User: My target is the bacterial UPF0235 protein AUK22_01115.

Target sequence: MPFSCLVAHARGVSLQVKAVPRSSRTEIVDFQEDRCRIKVRAPPVEGEANAALVAFLAKVFSLPKSRVLLERGARGKQKNFLLVGVDPMAAQEALKRASPPGSWKENE

Starting minibinder, 85 residues: DEEDRIIAINVMLNIYLAFREGKTDEEAYALTRAFIRAFGLADDVGDQAVDLYLELVRRGAKNLSMEVVREFAPIVEEARRRAAQ

Predicted structure:
């Protein structure tokens, strides 16, 4: 896969995220060290940032929020989300559409 | 255990998002029941999660995800044990 932050999973695709707190809006910034860096509009309080990310990722990947599962990193900036039932090719296309032009080519 | 914690965290996040979107209590219960069934658990487990969330909000809890996980994960553990029978 062209995005190293996307990892194949038996139940779908795992997305490796690095949360960047204290932003005016939630958006994908770039891709570094096998992680999708996402600015989060929320204080770096565990529950609020996690909830903002679930809602954002559900929108990016066109999933119900119940299909976006936080598996690792409930605390901290490095988080792994399972996107249940998502095809790897569909996940790649969703990231391309949601990412700044040129950001994902620089990380590969 | 780890699976119980994963379930508890994600149920809590979904309840939080429901209320953030302006859902009523009734709607939050219904959405949470649908969500909890995806983990193979009974409706009453989802109802308990909403009840716990609302209680923690009423008490002014500042770190809801931490407190929900601590209090709700044992409920999930028991429910998963019953579901495996």
């Amino acid at each position: 896969m062209p995005f190293s932050c996307l990892v194949a999973h038996a139940r779908g695709v795992s997305l490796q995220v690095k949360a960047v707190p204290r932003s005016s809006r939630t958006e994908i910034v770039d891709f570094q060290e096998d992680r999708c860096r996402i600015k989060v509009r929320a204080p770096p309080v565990e529950g609020e940032a996690n909830a903002a990310l679930v809602a954002f990722l559900a929108k990016v990947f066109s999933l119900p929020k119940s299909r976006v599962l936080l598996e690792r990193g409930a605390r901290g900036k490095q988080k792994n989300f399972l996107l249940v039932g998502v095809d790897p090719m569909a996940a790649q296309e969703a990231l391309k559409r949601a990412s700044p032009p040129g950001s994902w080519k620089e990380n590969e | 255990d780890e699976e119980d914690r994963i379930i508890a965290i994600n149920v809590m996040l979904n309840i939080y998002l429901a209320f953030r979107e302006g859902k009523t209590d009734e709607e939050a219960y219904a959405l949470t029941r649908a969500f909890i069934r995806a983990f193979g658990l009974a409706d009453d487990v989802g109802d308990q999660a909403v009840d716990l969330y609302l209680e923690l909000v009423r008490r002014g809890a500042k770190n809801l995800s931490m407190e929900v996980v601590r209090e709700f994960a044992p409920i999930v553990e028991e429910a998963r044990r019953r579901a495996a029978q």

Where do they meet?

Model: The site spans a target helix bearing N50, A51 and V54, a strand bearing L69 and L70, and loops carrying E46, G47, K65 and S66. All structures and outcomes here are computed, not measured.

User: The start is our running best. If F35M+S65L were the only difference, would binding remain the same?

Model: No, predicted binding increases greatly, making this the running best. In helix 4, leucine packs against target G47, which serine only grazes. In helix 2, methionine keeps phenylalanine's contact with target S66 but loses L69. Binder N14 also gains a hydrogen bond to the target's S66 backbone. Neither edit can be credited alone.

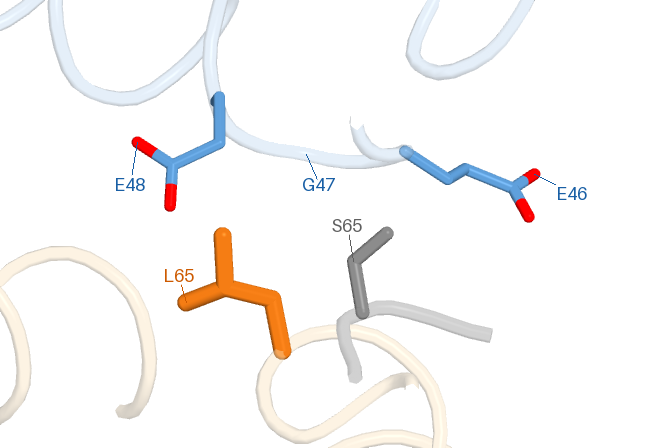
S65L near target E46, G47 and E48, with the old side chain gray, the new orange and target residues blue. Here and below, any dashes link polar atoms that lie close in one sampled model; only those that persist from model to model count as bonds in the text.

User: What's the effect of M66G on binding?

Model: Positive, as predicted, so it carries forward. This helix 4 position largely releases target E46, which gains a hydrogen bond from binder N63 and a salt bridge from binder R70. Removing methionine may make room for these polar partners.

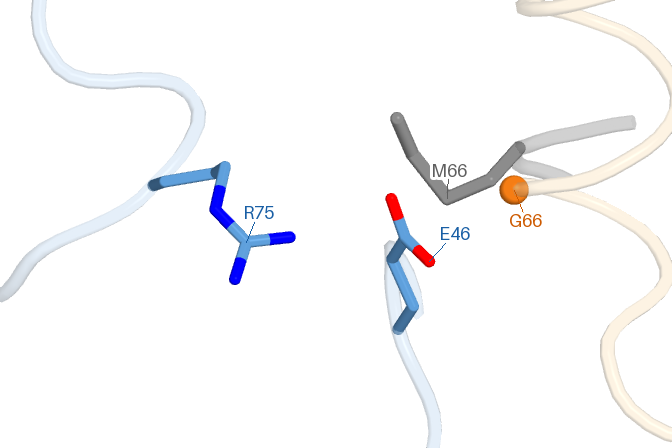
M66G near target E46 and R75.

User: Does N14T+L65H+G66H make a better or a worse binder?

Model: A worse one, by prediction. Both histidines lie against target E46, which loses its salt bridge to binder R70. In helix 1, threonine drops the hydrogen bond to target S66. Either loss could matter.

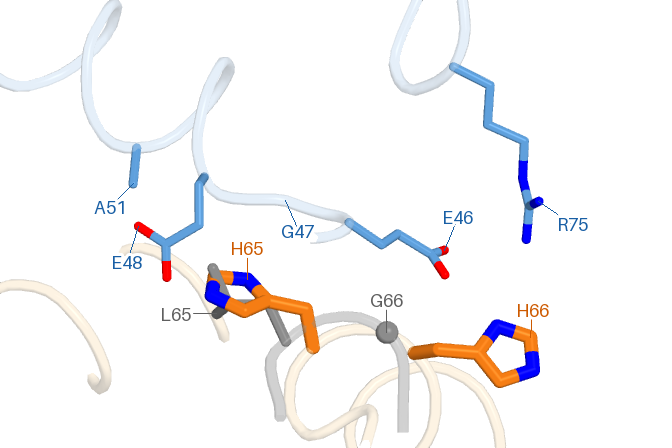
L65H+G66H near target E46, G47 and E48.

User: I need a binder at least as good as the running best. Does R20I+E21A+K62R clear that bar?

Model: No, it is predicted to fall far short, with no reliable pose. Binder R20 in helix 1 and K62 in a loop only skim the target beforehand, whereas E21 pairs with target K65, so removing that charge is a plausible cause.

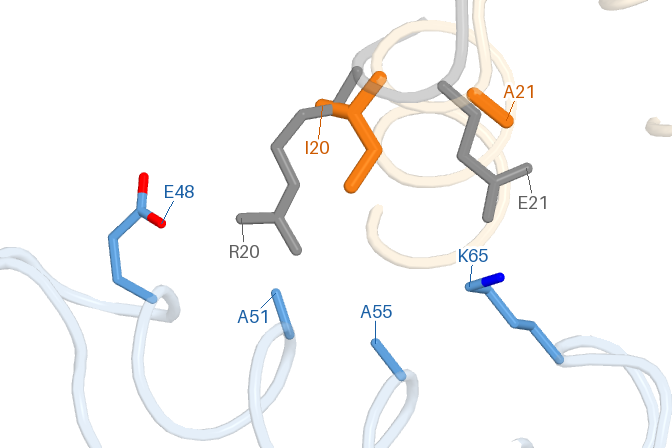
R20I+E21A laid onto the earlier pose, near target E48, A55 and K65.

User: Does L13S+M35N+L65K give better affinity than the running best has?

Model: No, predicted affinity is far poorer, and the binder's placement is uncertain. In the running best, helix 1's L13 rests on target N50 and A51, and L65 on target G47 and E48. Polar replacements probably cover that surface poorly.

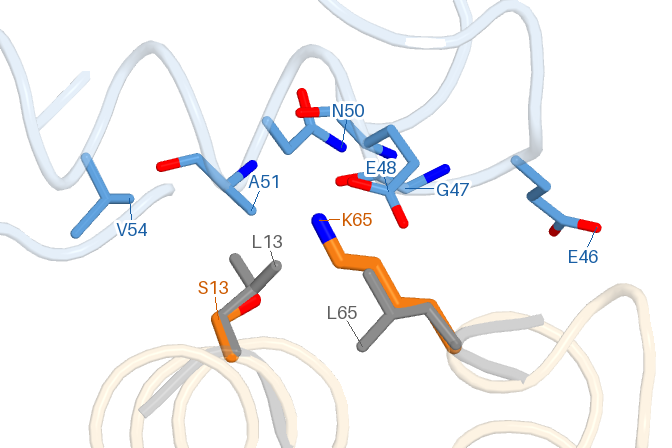
L13S+L65K laid onto the earlier pose, near target G47, E48, N50 and A51.

User: Could N14D+D25E+L65M weaken the interaction?

Model: Yes, a large weakening is predicted. Aspartate lacks asparagine's hydrogen bond donor, which may explain the lost bond to the target's S66 backbone. Methionine still meets target G47, but binder N63 and R70 lose their bonds to target E46. Position 25, in helix 2, stays off the interface.

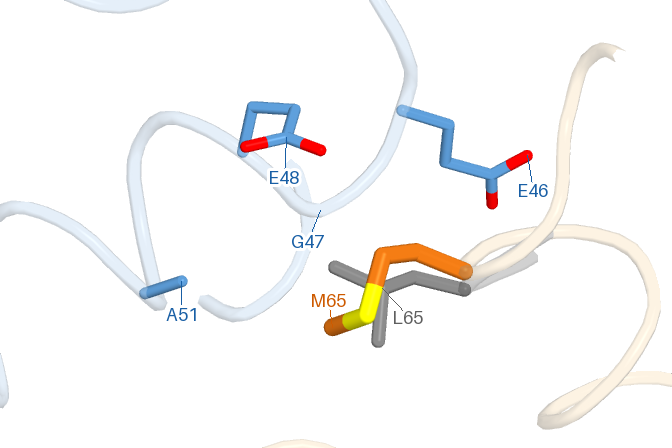
L65M near target E46, G47 and E48.

User: With only R5Q+N10E changed, would binding stay the same?

Model: No, it is expected to drop sharply, and no dependable pose emerges. Both sit in helix 1, where R5 has no lasting contact, while N10 lies against target L69 and L70 and hydrogen bonds to the latter's backbone. Longer, charged glutamate probably suits that strand badly.

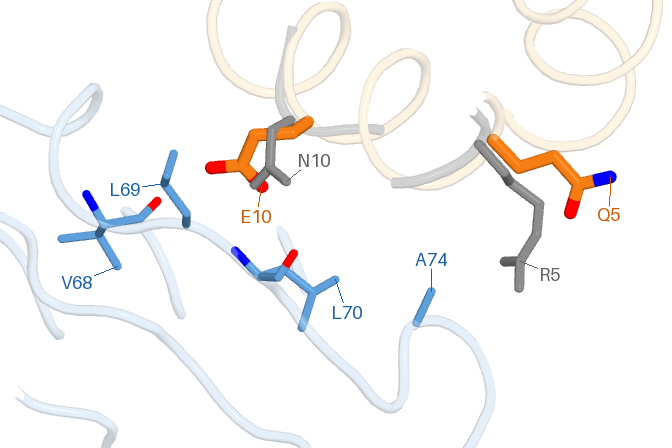
R5Q+N10E laid onto the earlier pose, near target V68, L69 and L70.

User: How does R5E+L13K+L65F affect binding?

Model: Negatively, by a wide predicted margin. Lysine may bring charge where leucine covers target A51, and phenylalanine may crowd target G47, but there is no trustworthy pose to confirm either.

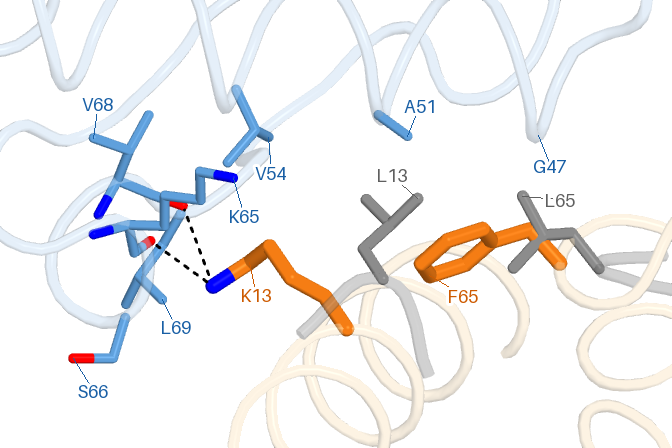
L13K+L65F with target G47, A51 and V54.

User: Is the binder better or worse with E21R?

Model: Much worse, in the prediction. The salt bridge to target K65 disappears, and arginine pairs with target E48 in a different pose. This lone edit suggests that helix 1 needs negative charge facing that lysine.

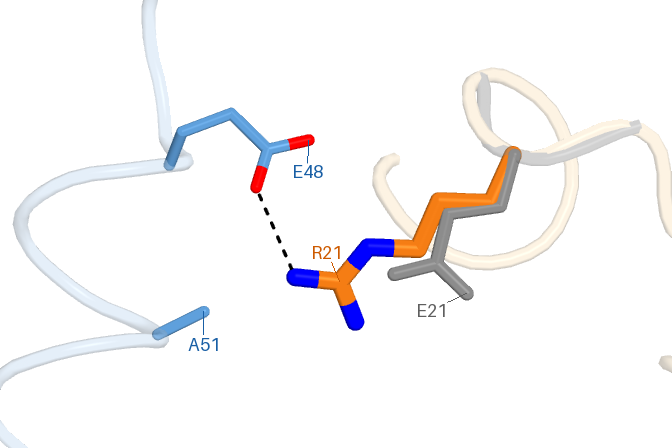
E21R near target E48 and A51, with the old binder laid onto the new pose.

User: Does I9T+A18D+A38D at least match the running best?

Model: Yes, it is predicted to surpass it, and all three edits carry forward. In helix 1, D18 joins E21 in pairing with target K65, plausibly outweighing the like charge of binder K23, now nearby. T9, like isoleucine, only brushes target L70, and D38 in helix 2 makes no stable contact. No variant isolates D18, however.

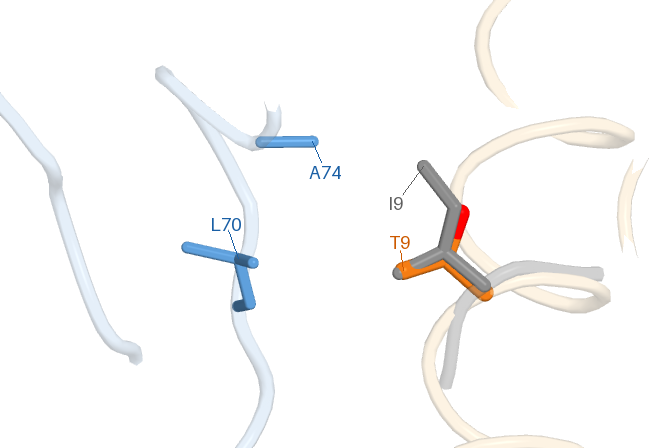
I9T near target L70 and A74.

User: Does I6K+L17Y+E21W improve affinity?

Model: No, computed affinity is far poorer, with no settled pose. These helix 1 edits replace I6 beside target E71, enlarge L17 against target A51, V54, A55 and K65, and remove an acidic partner of that lysine. Crowding and lost attraction may both contribute.

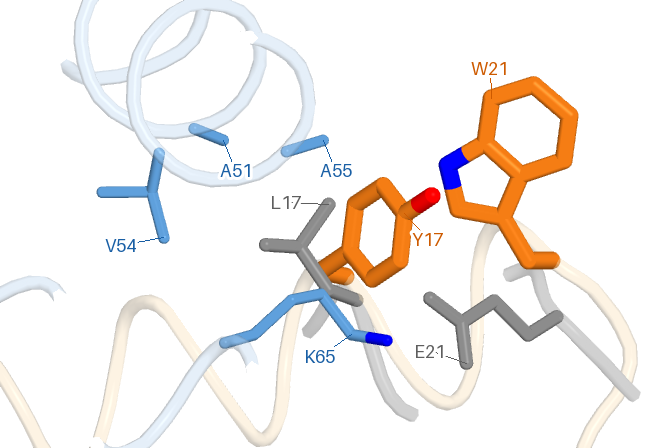
L17Y+E21W with target A51, V54, A55 and K65.

User: Could L17F weaken the interaction?

Model: Yes, weaker binding is expected. Phenylalanine touches the same target residues as leucine, but binder N14 and Y16 lose hydrogen bonds to target S66 and E48. The start of helix 1 gains contacts, so the ring may be nudging the helix.

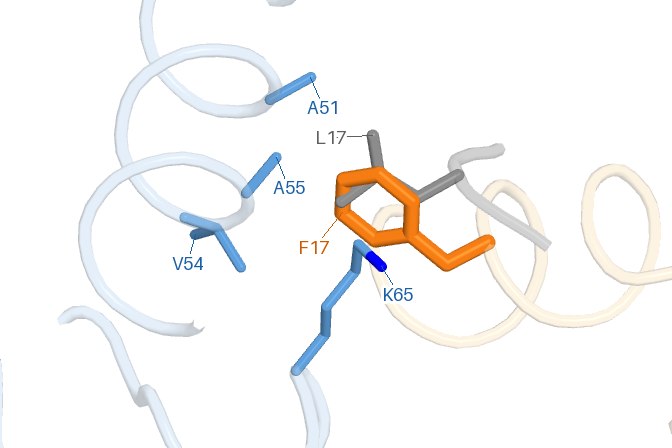
L17F against target A51, V54, A55 and K65.

User: If L13Y+N14Q were the only difference, would binding hold steady?

Model: No, modelled binding decreases. Tyrosine hydrogen bonds to target N50 and reaches G47 but leaves A51. Glutamine still touches target S66 but loses the backbone bond and the contact with target K65, perhaps because it is too long.

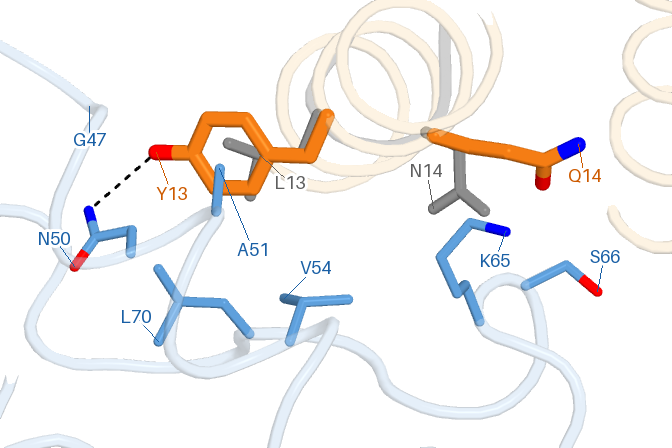
L13Y+N14Q near target G47, N50, A51 and S66.

User: What's the effect of L17M+E21Y?

Model: Negative, and strongly so in the prediction. Methionine retains leucine's neighbours, while tyrosine gives up the salt bridge to target K65 and hardly reaches target A55. The lost charge seems the likelier cause.

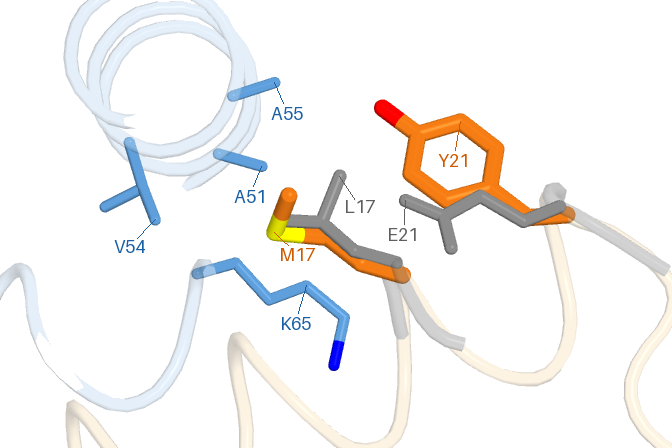
L17M+E21Y near target A51, V54, A55 and K65.

User: Does I6R+V57K make it better or worse?

Model: Neither; predicted binding is comparable, and the running best stays. Arginine keeps the contact with target E71 and adds a salt bridge, perhaps too exposed to water to help. Position 57, in helix 3, remains out of contact.

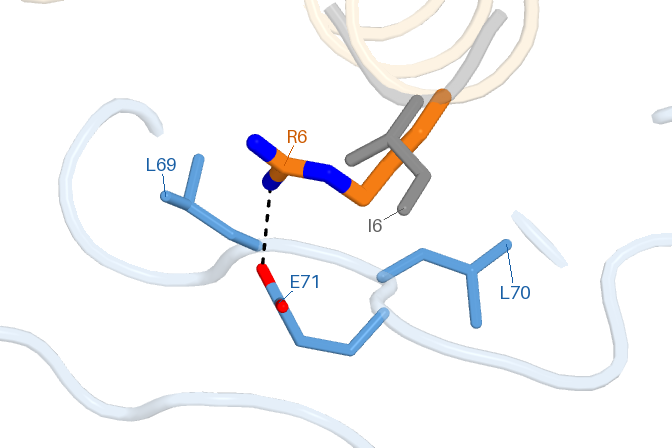
I6R near target L69, L70 and E71.

User: Is the N14Y variant at least as good as the running best?

Model: No, its predicted binding falls far short. Tyrosine reaches target V54 and bonds to the backbone of target K65 instead of S66, while binder L17 loses target A55. The ring may disturb how helix 1 sits.

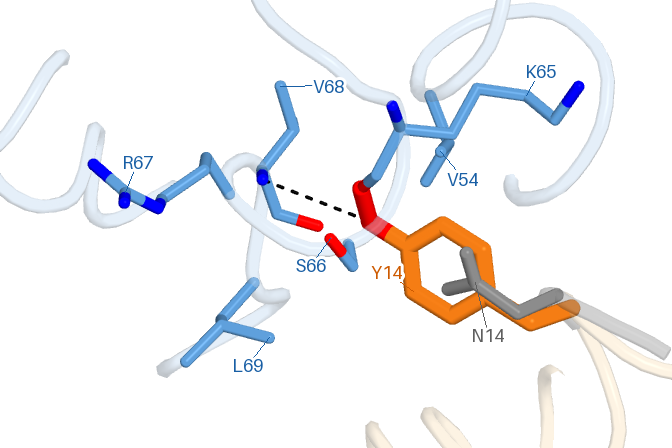
N14Y near target V54, K65 and S66.

User: Does L17D give better affinity?

Model: No, much poorer affinity is predicted. Aspartate forms a salt bridge with target K65 but abandons A51, V54 and A55. Elsewhere, binder D38 pairs with target R67, and binder R70 loses target E46. New charge pairs apparently cannot replace the nonpolar packing.

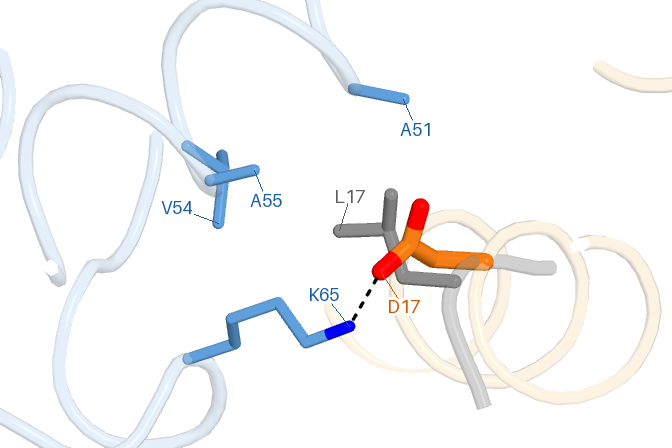
L17D near target A51, V54, A55 and K65.

User: Could N63E weaken the interaction?

Model: Yes, severely, according to the prediction, which finds no convincing pose. This loop asparagine hydrogen bonds to target E46, whereas glutamate would probably repel it.

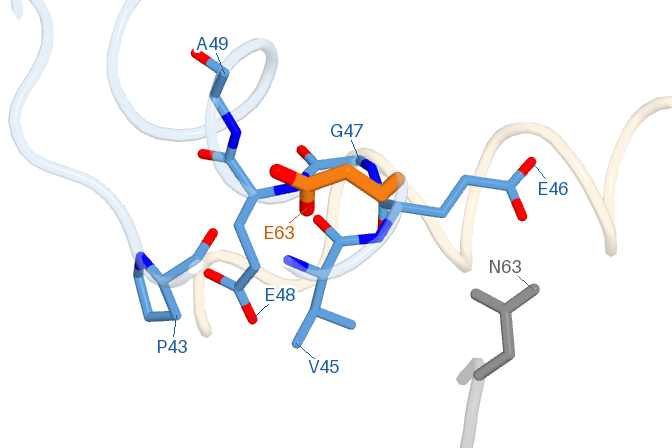
N63E laid onto the earlier pose, near target V45, E46 and G47.

User: Which design ranks highest overall?

Model: The one carrying F35M+S65L, M66G and I9T+A18D+A38D. It is predicted to bind far better than the start, with a confidently modelled interface.

Its sequence: DEEDRIIATNVMLNIYLDFREGKTDEEAYALTRAMIRDFGLADDVGDQAVDLYLELVRRGAKNLLGEVVREFAPIVEEARRRAAQ

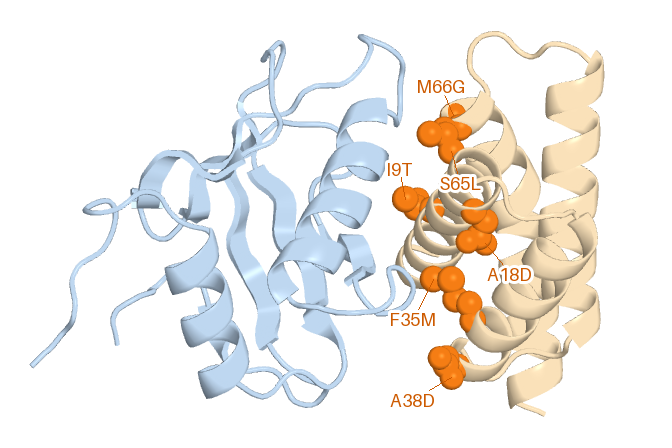
The final complex, with the target pale blue, the binder pale orange and side chains that differ from the start as orange spheres.

User: What does this target want from a binder?

Model: The predictions favor an interface carried by helix 1, with asparagines at 10 and 14 bonding to the target backbone at L70 and S66, leucines at 13 and 17 covering the target helix around A51, and acids at 18 and 21 facing target K65. Near the target's E46 loop, they favor leucine at binder position 65, glycine at 66, and N63 and R70 as polar partners. Several of these preferences rest on combined edits.

They disfavor aromatic bulk at binder positions 14 and 17, charge in place of the leucines, losing the acid at 21, and an acid facing target E46. An added salt bridge or hydrogen bond is no guarantee of improvement, especially when it displaces existing contacts.